# Nanobody substitutions at the surface of a bacterial universal stress protein

A glutamate on a helix of the target, a bacterial universal stress protein, stood out at the binding site, surrounded by basic and aliphatic side chains of the starting nanobody. All structures and binding outcomes described here were predicted rather than measured.

Target sequence: MYKTILVPVDILEEDLTNKAIDSALKIARETGAKLHFLHVLPISSAIINAYALGYMEIKDKATIKAEHNLKVLVDSIDLPIDHISYSIAFGSPRDEITATANEIDADLIVIGSRRPNITTHLLGSNSSGVVRYAKTSVLVVR

Starting nanobody: DVQLQASGGGSVQAGGSLRLSCVASQNISSFSKVGWYRQVPGSQRERVALIIQKNPFYAGSVEGRFTISRDNAKNSIYLQMNNLKPEDSAVYYCRAAGVTNYWGQGTQVTVSS

The predicted pose of the binder on its target:
Amino acid sequence: MYKTILVPVDILEEDLTNKAIDSALKIARETGAKLHFLHVLPISSAIINAYALGYMEIKDKATIKAEHNLKVLVDSIDLPIDHISYSIAFGSPRDEITATANEIDADLIVIGSRRPNITTHLLGSNSSGVVRYAKTSVLVVR
Amino acid sequence: DVQLQASGGGSVQAGGSLRLSCVASQNISSFSKVGWYRQVPGSQRERVALIIQKNPFYAGSVEGRFTISRDNAKNSIYLQMNNLKPEDSAVYYCRAAGVTNYWGQGTQVTVSS
Repeated sequence: MYKTILVPVDILEEDLTNKAIDSALKIARETGAKLHFLHVLPISSAIINAYALGYMEIKDKATIKAEHNLKVLVDSIDLPIDHISYSIAFGSPRDEITATANEIDADLIVIGSRRPNITTHLLGSNSSGVVRYAKTSVLVVR
Repeated sequence: DVQLQASGGGSVQAGGSLRLSCVASQNISSFSKVGWYRQVPGSQRERVALIIQKNPFYAGSVEGRFTISRDNAKNSIYLQMNNLKPEDSAVYYCRAAGVTNYWGQGTQVTVSS
């Protein structure tokens, strides 16, 4: 029985999000598990350009939009409010997904595959790295 | 550039309580993760409690006994530790994280039986 499900989402890309979210919702309804949605912003964007300045309160447009879209997603879900949470992390998806899973004691990660019709399905973008390095069960949704 | 100062550790008998404080040198309201880790000599640092975005998450060993809170107006993170056990003895480190991670210097908690 799962207690805490981590759902990495690309909240700025709607199509992929729907498949993984639907699967996670079905599992949460059946098991009573809590859901945590995570969006990872890549370090290679303007943020990390050595972020030479002491980062204080500076948020770029991608961060603001991701937070807004996560709030919209969470508000649309028909589950108890105390069963849904979200966060934004910065870094590589593999590293940040596995770190967040550890930080929230997730026992399942439900992640979408960006290219459902490629022959190297588990070796695509972010999901293959998560499967290799996660210490918890991973469900890859196509 | 953010400095975190942890305090409130000390020695207490089993069953006792302590309240840890962590004061930041700058505004912490923008940090998406704030919380506490602990380390016993010879072991890796382990998570005790984190507030991630708006929700607290606790290690199973402390759930129900410890309470994390943050006070953005005071740039502070707190850990209320009740019903302390000898296995809670460790150096406790506060953390604030967003784009970068900041750690406090630690405060020693010692629980004697």

Numbering is sequential along each chain, making that glutamate Glu103. Each round made substitutions in the binder, working from the best design so far.

## Round 1

Threonine was tried in place of Ile52, a CDR2 residue resting against target Glu103. Adding it was predicted to make binding much weaker. Threonine only grazed target His36, Tyr86 and Ser87, suggesting that this position needed more nonpolar bulk.

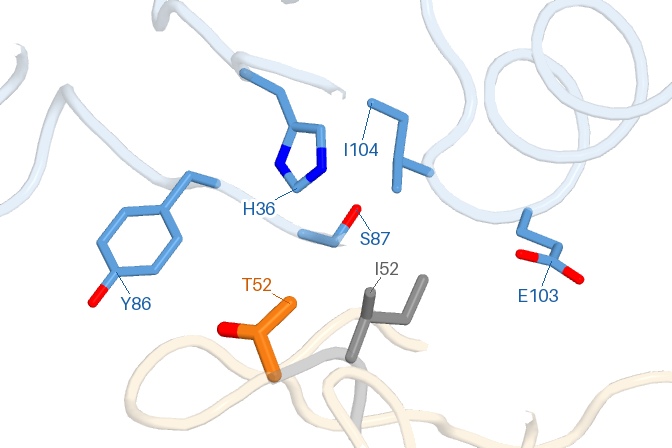
Threonine (orange) in place of Ile52 (gray), with target His36, Tyr86, Ser87 and Glu103 in blue. Here and below, any dashes link polar atoms that lie close in one sampled model; a bond that most other predictions lack is treated as absent in the text.

## Round 2

Alanine went in place of Ser29 in CDR1, which brushed target Glu57, with arginine in place of Leu50 and phenylalanine in place of Ile52, both CDR2 contacts of target Glu103. Owing to these substitutions, the modelled complex weakened greatly. No reliable pose emerged to show which was responsible.

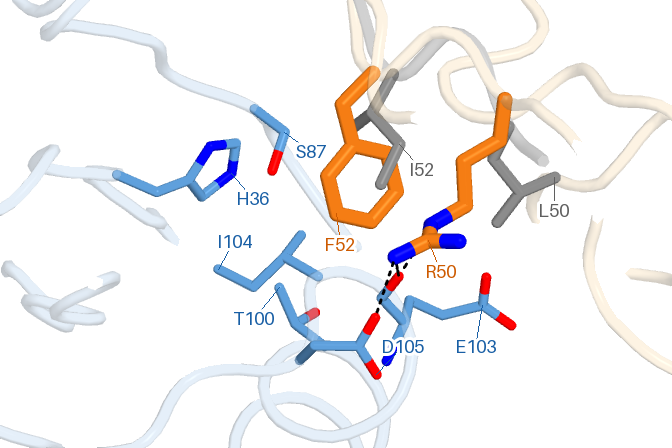
Arginine in place of Leu50 and phenylalanine in place of Ile52, near target His36 and Glu103.

## Round 3

Alanine was tried in place of Asn55 in CDR2, which lay against target Ser85. The variant was predicted to bind better than the starting design and was carried forward. In a shifted pose, Ala55 met target Asp82, binder Ile52 settled onto target His36 and Ser85, and binder Gln53 moved its hydrogen bond from the backbone of target Ile88 to that of Tyr86. The smaller side chain probably let CDR2 fit better along this strand.

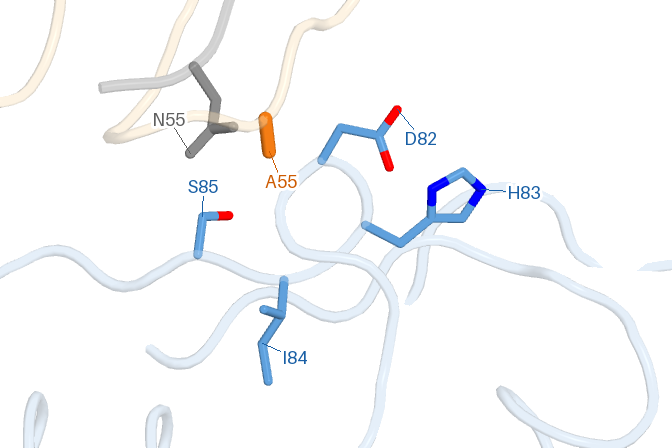
Alanine in place of Asn55, near target Asp82 and Ser85.

## Round 4

This round put valine in place of Ile52, leucine in place of Ala55 and, in CDR3, asparagine in place of Thr100. On the target, the first position had touched His36 and Ser85, the second Asp82 and the third Tyr51. The outcome was a large predicted loss of binding. The binder could not be placed with confidence, leaving the cause unresolved.

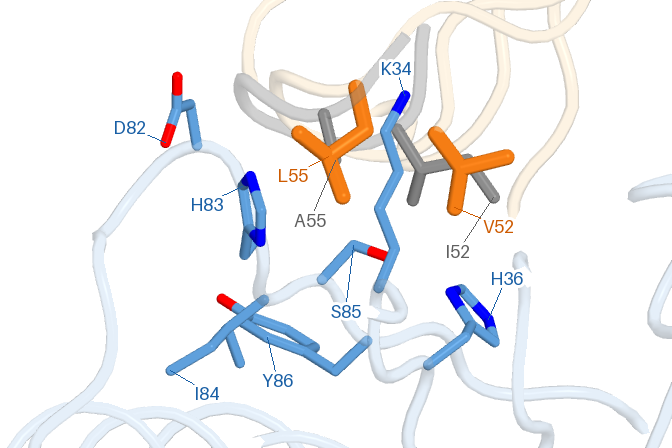
Valine in place of Ile52 and leucine in place of Ala55, near target His36, Asp82 and Ser85.

## Round 5

Tyrosine went in place of Leu50, against target Glu103. It came with glutamate in place of Gln26 (CDR1) and aspartate in place of Tyr102 (CDR3), which had grazed target Met56 and Tyr55, respectively. The computed interface was far worse than that of the best design so far. Without a dependable pose, added bulk and added charge could not be separated as causes.

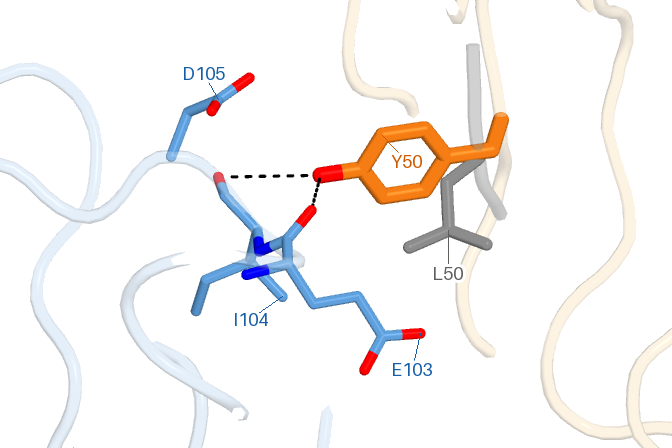
Tyrosine in place of Leu50, near target Glu103, Ile104 and Asp105.

## Round 6

Serine went in place of Ala55, beside target Asp82; tyrosine in place of Phe57 (CDR2), against target Thr4, Lys34 and Ile104; and lysine in place of Arg95 (CDR3), salt-bridged to target Glu103. Adding these was expected to make binding much weaker. Tyrosine hydrogen-bonded to target His36 and Ser85, but the pose shifted, binder Ile52 left those residues and the salt bridge disappeared. The new bonds apparently could not offset the losses.

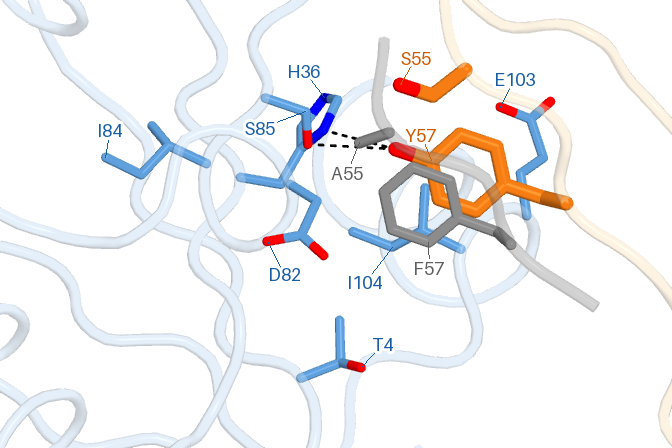
Serine in place of Ala55 and tyrosine in place of Phe57, near target His36, Asp82 and Ser85.

## Round 7

Tyrosine in place of Phe57 was combined with arginine in place of Tyr58 and histidine in place of Arg95. The old residues had, respectively, covered the patch around target Ile104, brushed target Asp105 and paired with target Glu103. With these substitutions, the predicted complex weakened sharply. No trustworthy arrangement was found to explain why.

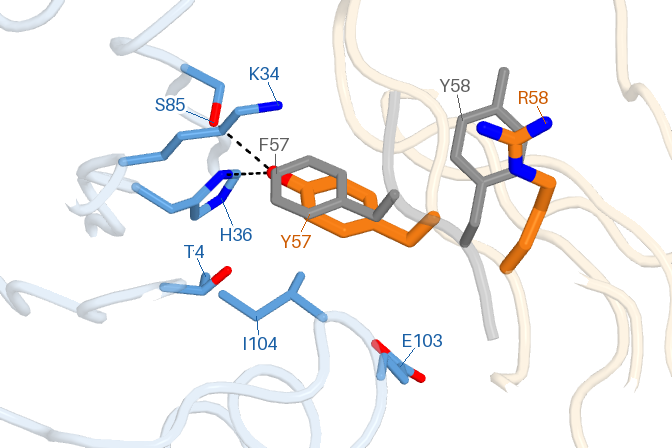
Tyrosine in place of Phe57 and arginine in place of Tyr58, near target Thr4, Lys34 and Ile104.

## Round 8

CDR2 received asparagine in place of both Gln53 and Ala55, and isoleucine in place of Pro56. Glutamine had contacted target Tyr86 and the other two target Asp82, while the proline backbone bonded to target Lys34. In the model, this variant performed far worse than the best design so far. Asn53 kept the hydrogen bond to target Tyr86, but Asn55 returned to target Ser85 and Ile56 made no lasting contact, suggesting that the loop had been unseated.

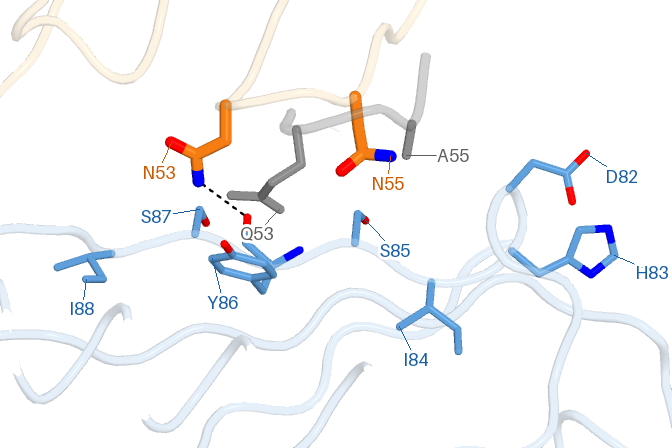
Asparagine in place of Gln53 and Ala55, near target Asp82, Ser85 and Tyr86.

## Round 9

Phenylalanine alone went in place of Leu50, which leaned on target Glu103. The outcome was a large loss of computed binding. The ring touched target Glu103 and Ile104, while binder Phe57 lost target Thr4. The extra bulk may have crowded Phe57.

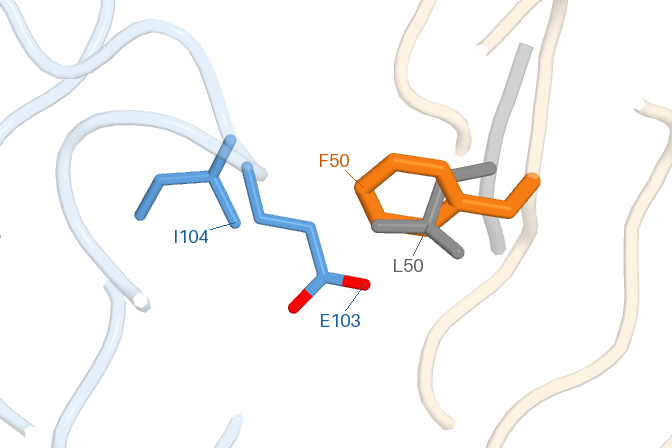
Phenylalanine in place of Leu50, near target Glu103 and Ile104.

## Round 10

Isoleucine went in place of Lys33 (CDR1), salt-bridged to target Glu103. CDR3 received histidine in place of Val99, which touched target Ile47, and phenylalanine in place of Tyr102, which grazed target Tyr55. The predicted interface was better than that of the best design so far, and all three were carried forward.

His99 lay against target Glu57, Lys59 and Glu67, hydrogen-bonded to Glu67 and paired backbones with target Ile58. Binder Gly98 and framework Arg47 gained hydrogen bonds to target Tyr51 and Asn102, respectively. Ile33 and Phe102 made little contact, and the salt bridges from binder positions 33 and 95 vanished. Histidine's polar ring plausibly suited this charged patch, although its contribution was not isolated here.

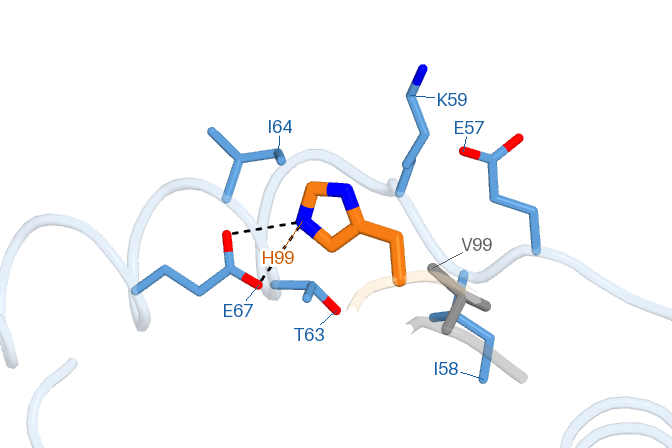
Histidine in place of Val99, near target Glu57, Ile58 and Glu67, with the old binder laid onto the new pose.

## Round 11

Phenylalanine went in place of Leu50, against target Glu103; valine in place of Ile52, against target His36 and Ser85; and glutamine in place of His99, bonded to target Ile58 and Glu67. Adding these was predicted to weaken binding greatly. No convincing pose remained, and the phenylalanine, unfavorable alone earlier, may have contributed.

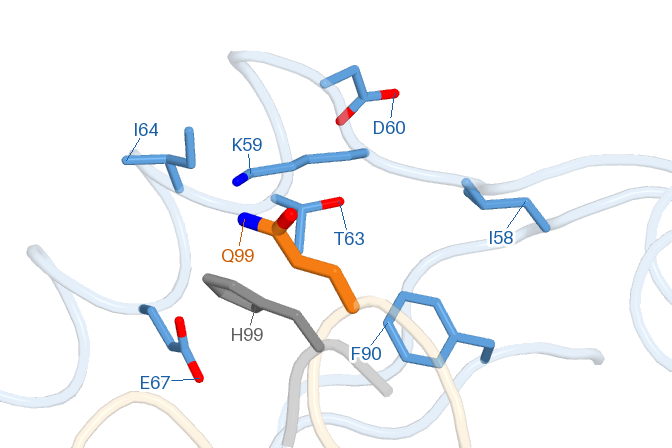
Glutamine in place of His99, near target Ile58, Lys59 and Glu67.

## Round 12

Isoleucine alone went in place of His99, which linked target Glu67 and the loop around Ile58. Owing to this substitution, the modelled complex weakened. Isoleucine instead met target Tyr51, Ile58 and Phe90, and binder Arg95 regained its salt bridge. Nonpolar packing seemed a poor exchange for the hydrogen bonds made with histidine.

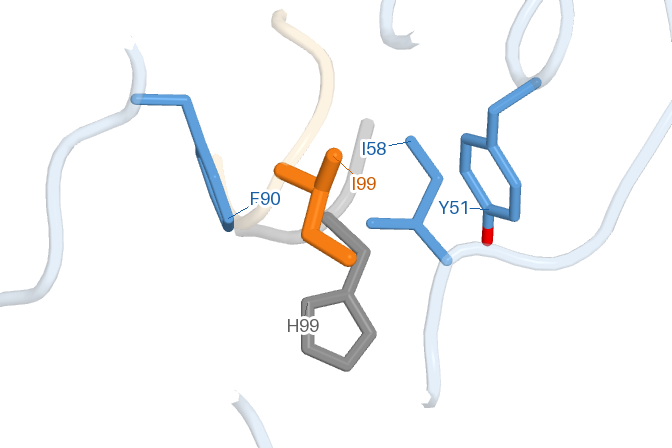
Isoleucine in place of His99, near target Tyr51, Ile58 and Phe90, with the old binder laid onto the new pose.

## Round 13

Lysine was tried in place of Pro56, whose backbone bonded to target Lys34. The variant was predicted to perform worse than the best design so far. That bond survived, but binder Ala55 left target Asp82, and binder Arg47 lost its bond to target Asn102. Proline's rigidity may have helped position CDR2.

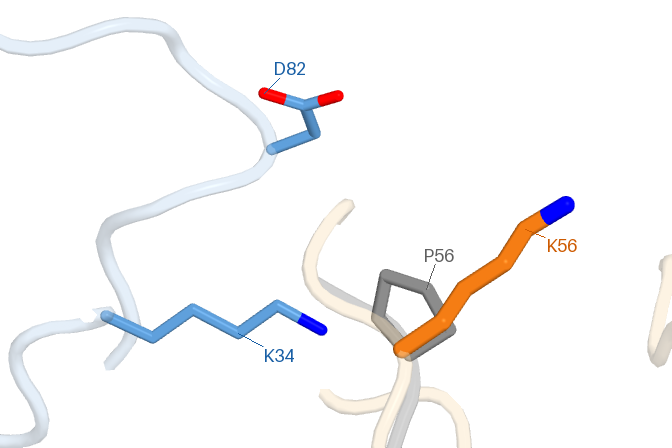
Lysine in place of Pro56, near target Lys34 and Asp82.

## Round 14

Asparagine went in place of both Gln53 and Ala55, which touched target Tyr86 and Asp82, with valine in place of His99, the partner of target Ile58 and Glu67. The outcome was a large predicted loss of binding. The pose was uncertain, perhaps because contacts in two loops had been disturbed together.

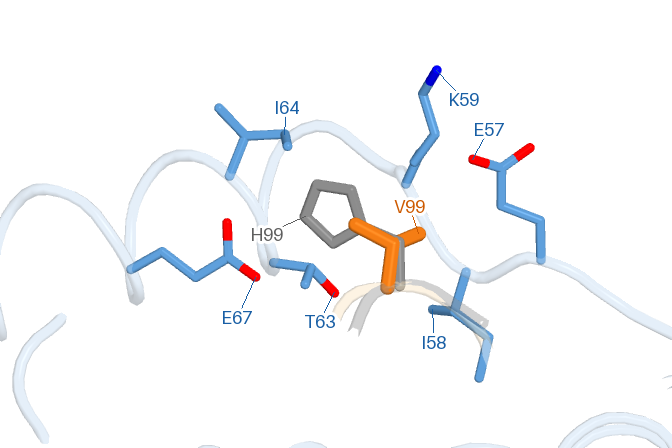
Valine in place of His99, near target Ile58 and Glu67, with the variant laid onto the earlier pose.

## Round 15

Glutamate went in place of Asn101 in CDR3, which rested on target Tyr51 and bonded to the backbone of target Ala52. The computed interface was far worse than that of the best design so far. Glutamate found no stable partner, and binder His99 lost its bond to target Ile58. A likely reason was that a carboxylate cannot donate hydrogen bonds as an amide does.

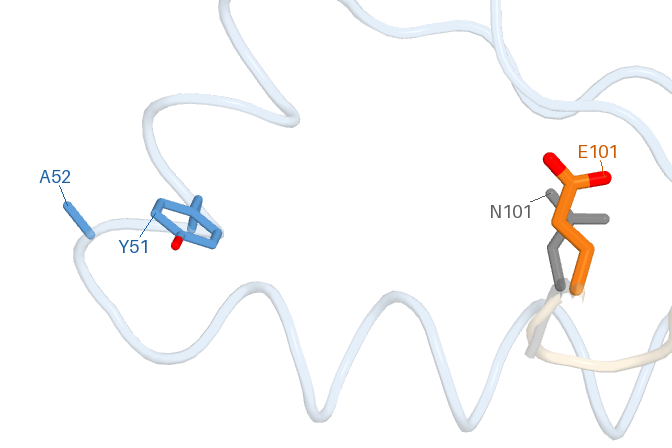
Glutamate in place of Asn101, near target Tyr51 and Ala52.

## Round 16

Isoleucine was tried in place of Thr100, which now touched target Glu57. Adding it was expected to make binding weaker. Isoleucine moved against target Ala50, Tyr51 and Met56, while binder Gly98 lost its bond to target Tyr51. The more hydrophobic side chain may have drawn CDR3 out of position.

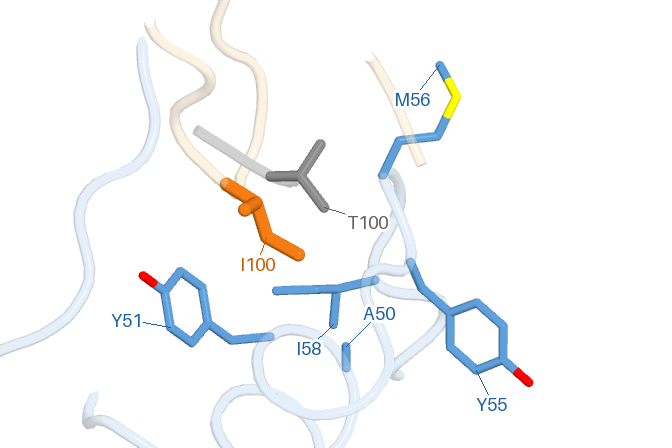
Isoleucine in place of Thr100, near target Ala50, Tyr51 and Met56, with the old binder laid onto the new pose.

## Round 17

Asparagine went in place of Lys54 (CDR2), against target Ile81; tyrosine in place of Phe57, against target Thr4, Lys34 and Ile104; and serine in place of Asn101, beside target Tyr51 and Ala52. Owing to these substitutions, the predicted complex weakened greatly. The binder shifted and none of the new residues held a steady contact, so the loss could not be assigned to any one.

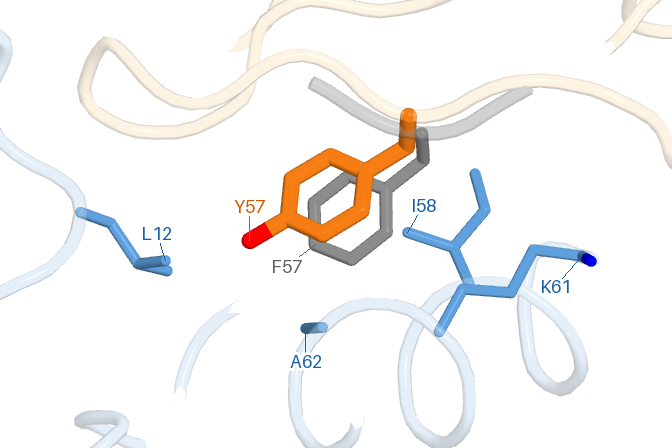
Tyrosine in place of Phe57, with target Leu12, Ile58 and Lys61 and the old binder laid onto the new pose.

## Round 18

Phenylalanine went in place of Pro56 and tryptophan in place of Phe57, both contacts of target Lys34, with lysine in place of Thr100, beside target Glu57. In the model, this variant performed far worse than the best design so far. Crowding in CDR2 was possible, but there was no reliable pose to confirm it.

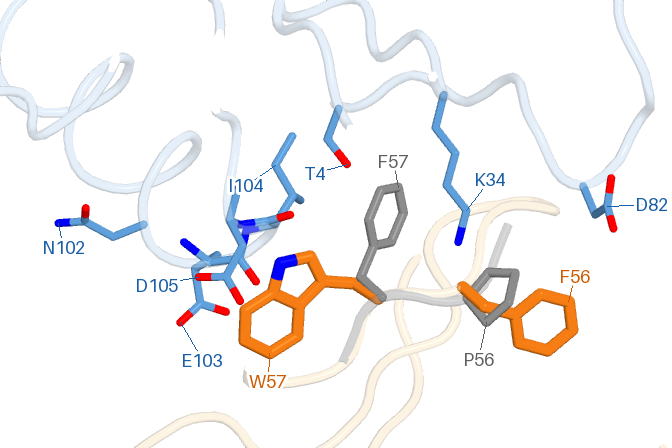
Phenylalanine in place of Pro56 and tryptophan in place of Phe57, near target Lys34 and Ile104, with the variant laid onto the earlier pose.

## The resulting design

The best design overall came from round 10 and was predicted to bind far better than the start, with a confidently modelled interface. It carried isoleucine in place of Lys33, alanine in place of Asn55, histidine in place of Val99 and phenylalanine in place of Tyr102.

Final nanobody: DVQLQASGGGSVQAGGSLRLSCVASQNISSFSIVGWYRQVPGSQRERVALIIQKAPFYAGSVEGRFTISRDNAKNSIYLQMNNLKPEDSAVYYCRAAGHTNFWGQGTQVTVSS

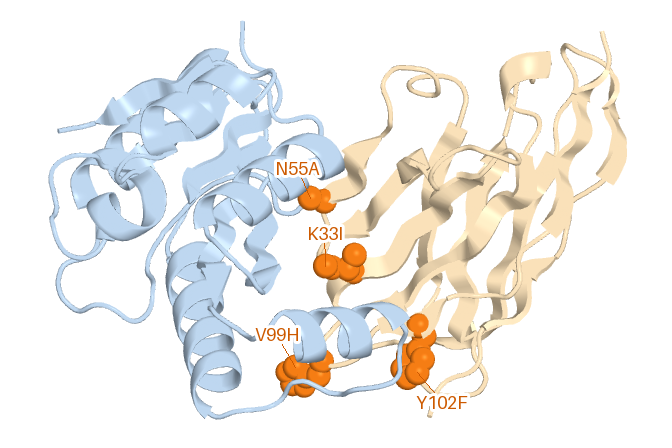
The final complex, with the target pale blue, the binder pale orange and side chains that differ from the start as orange spheres.

## What the predictions favored

Around target Glu103, the favored binder offered a hydrogen bond from framework Tyr37, aliphatic packing from Leu50, and Arg47, which also formed a salt bridge with target Asp105. Salt bridges to Glu103 itself appeared dispensable.

Along the target's strands, the predictions favored a closely fitted CDR2, with nonpolar Ile52, hydrogen-bonding Gln53, small Ala55, rigid Pro56 and aromatic Phe57. In CDR3 they favored polar side chains: His99 toward target Glu67, Thr100 beside target Glu57 and Asn101 at the backbone of target Ala52.

Single substitutions argued against an aromatic ring at binder position 50, a small polar residue at 52, lysine at 56, isoleucine at 99 or 100, and an acidic residue at 101. Replacing Phe57 also fared poorly, though it was only tested in combination. Added hydrophobic contact brought no predicted benefit where it displaced existing packing or hydrogen bonds.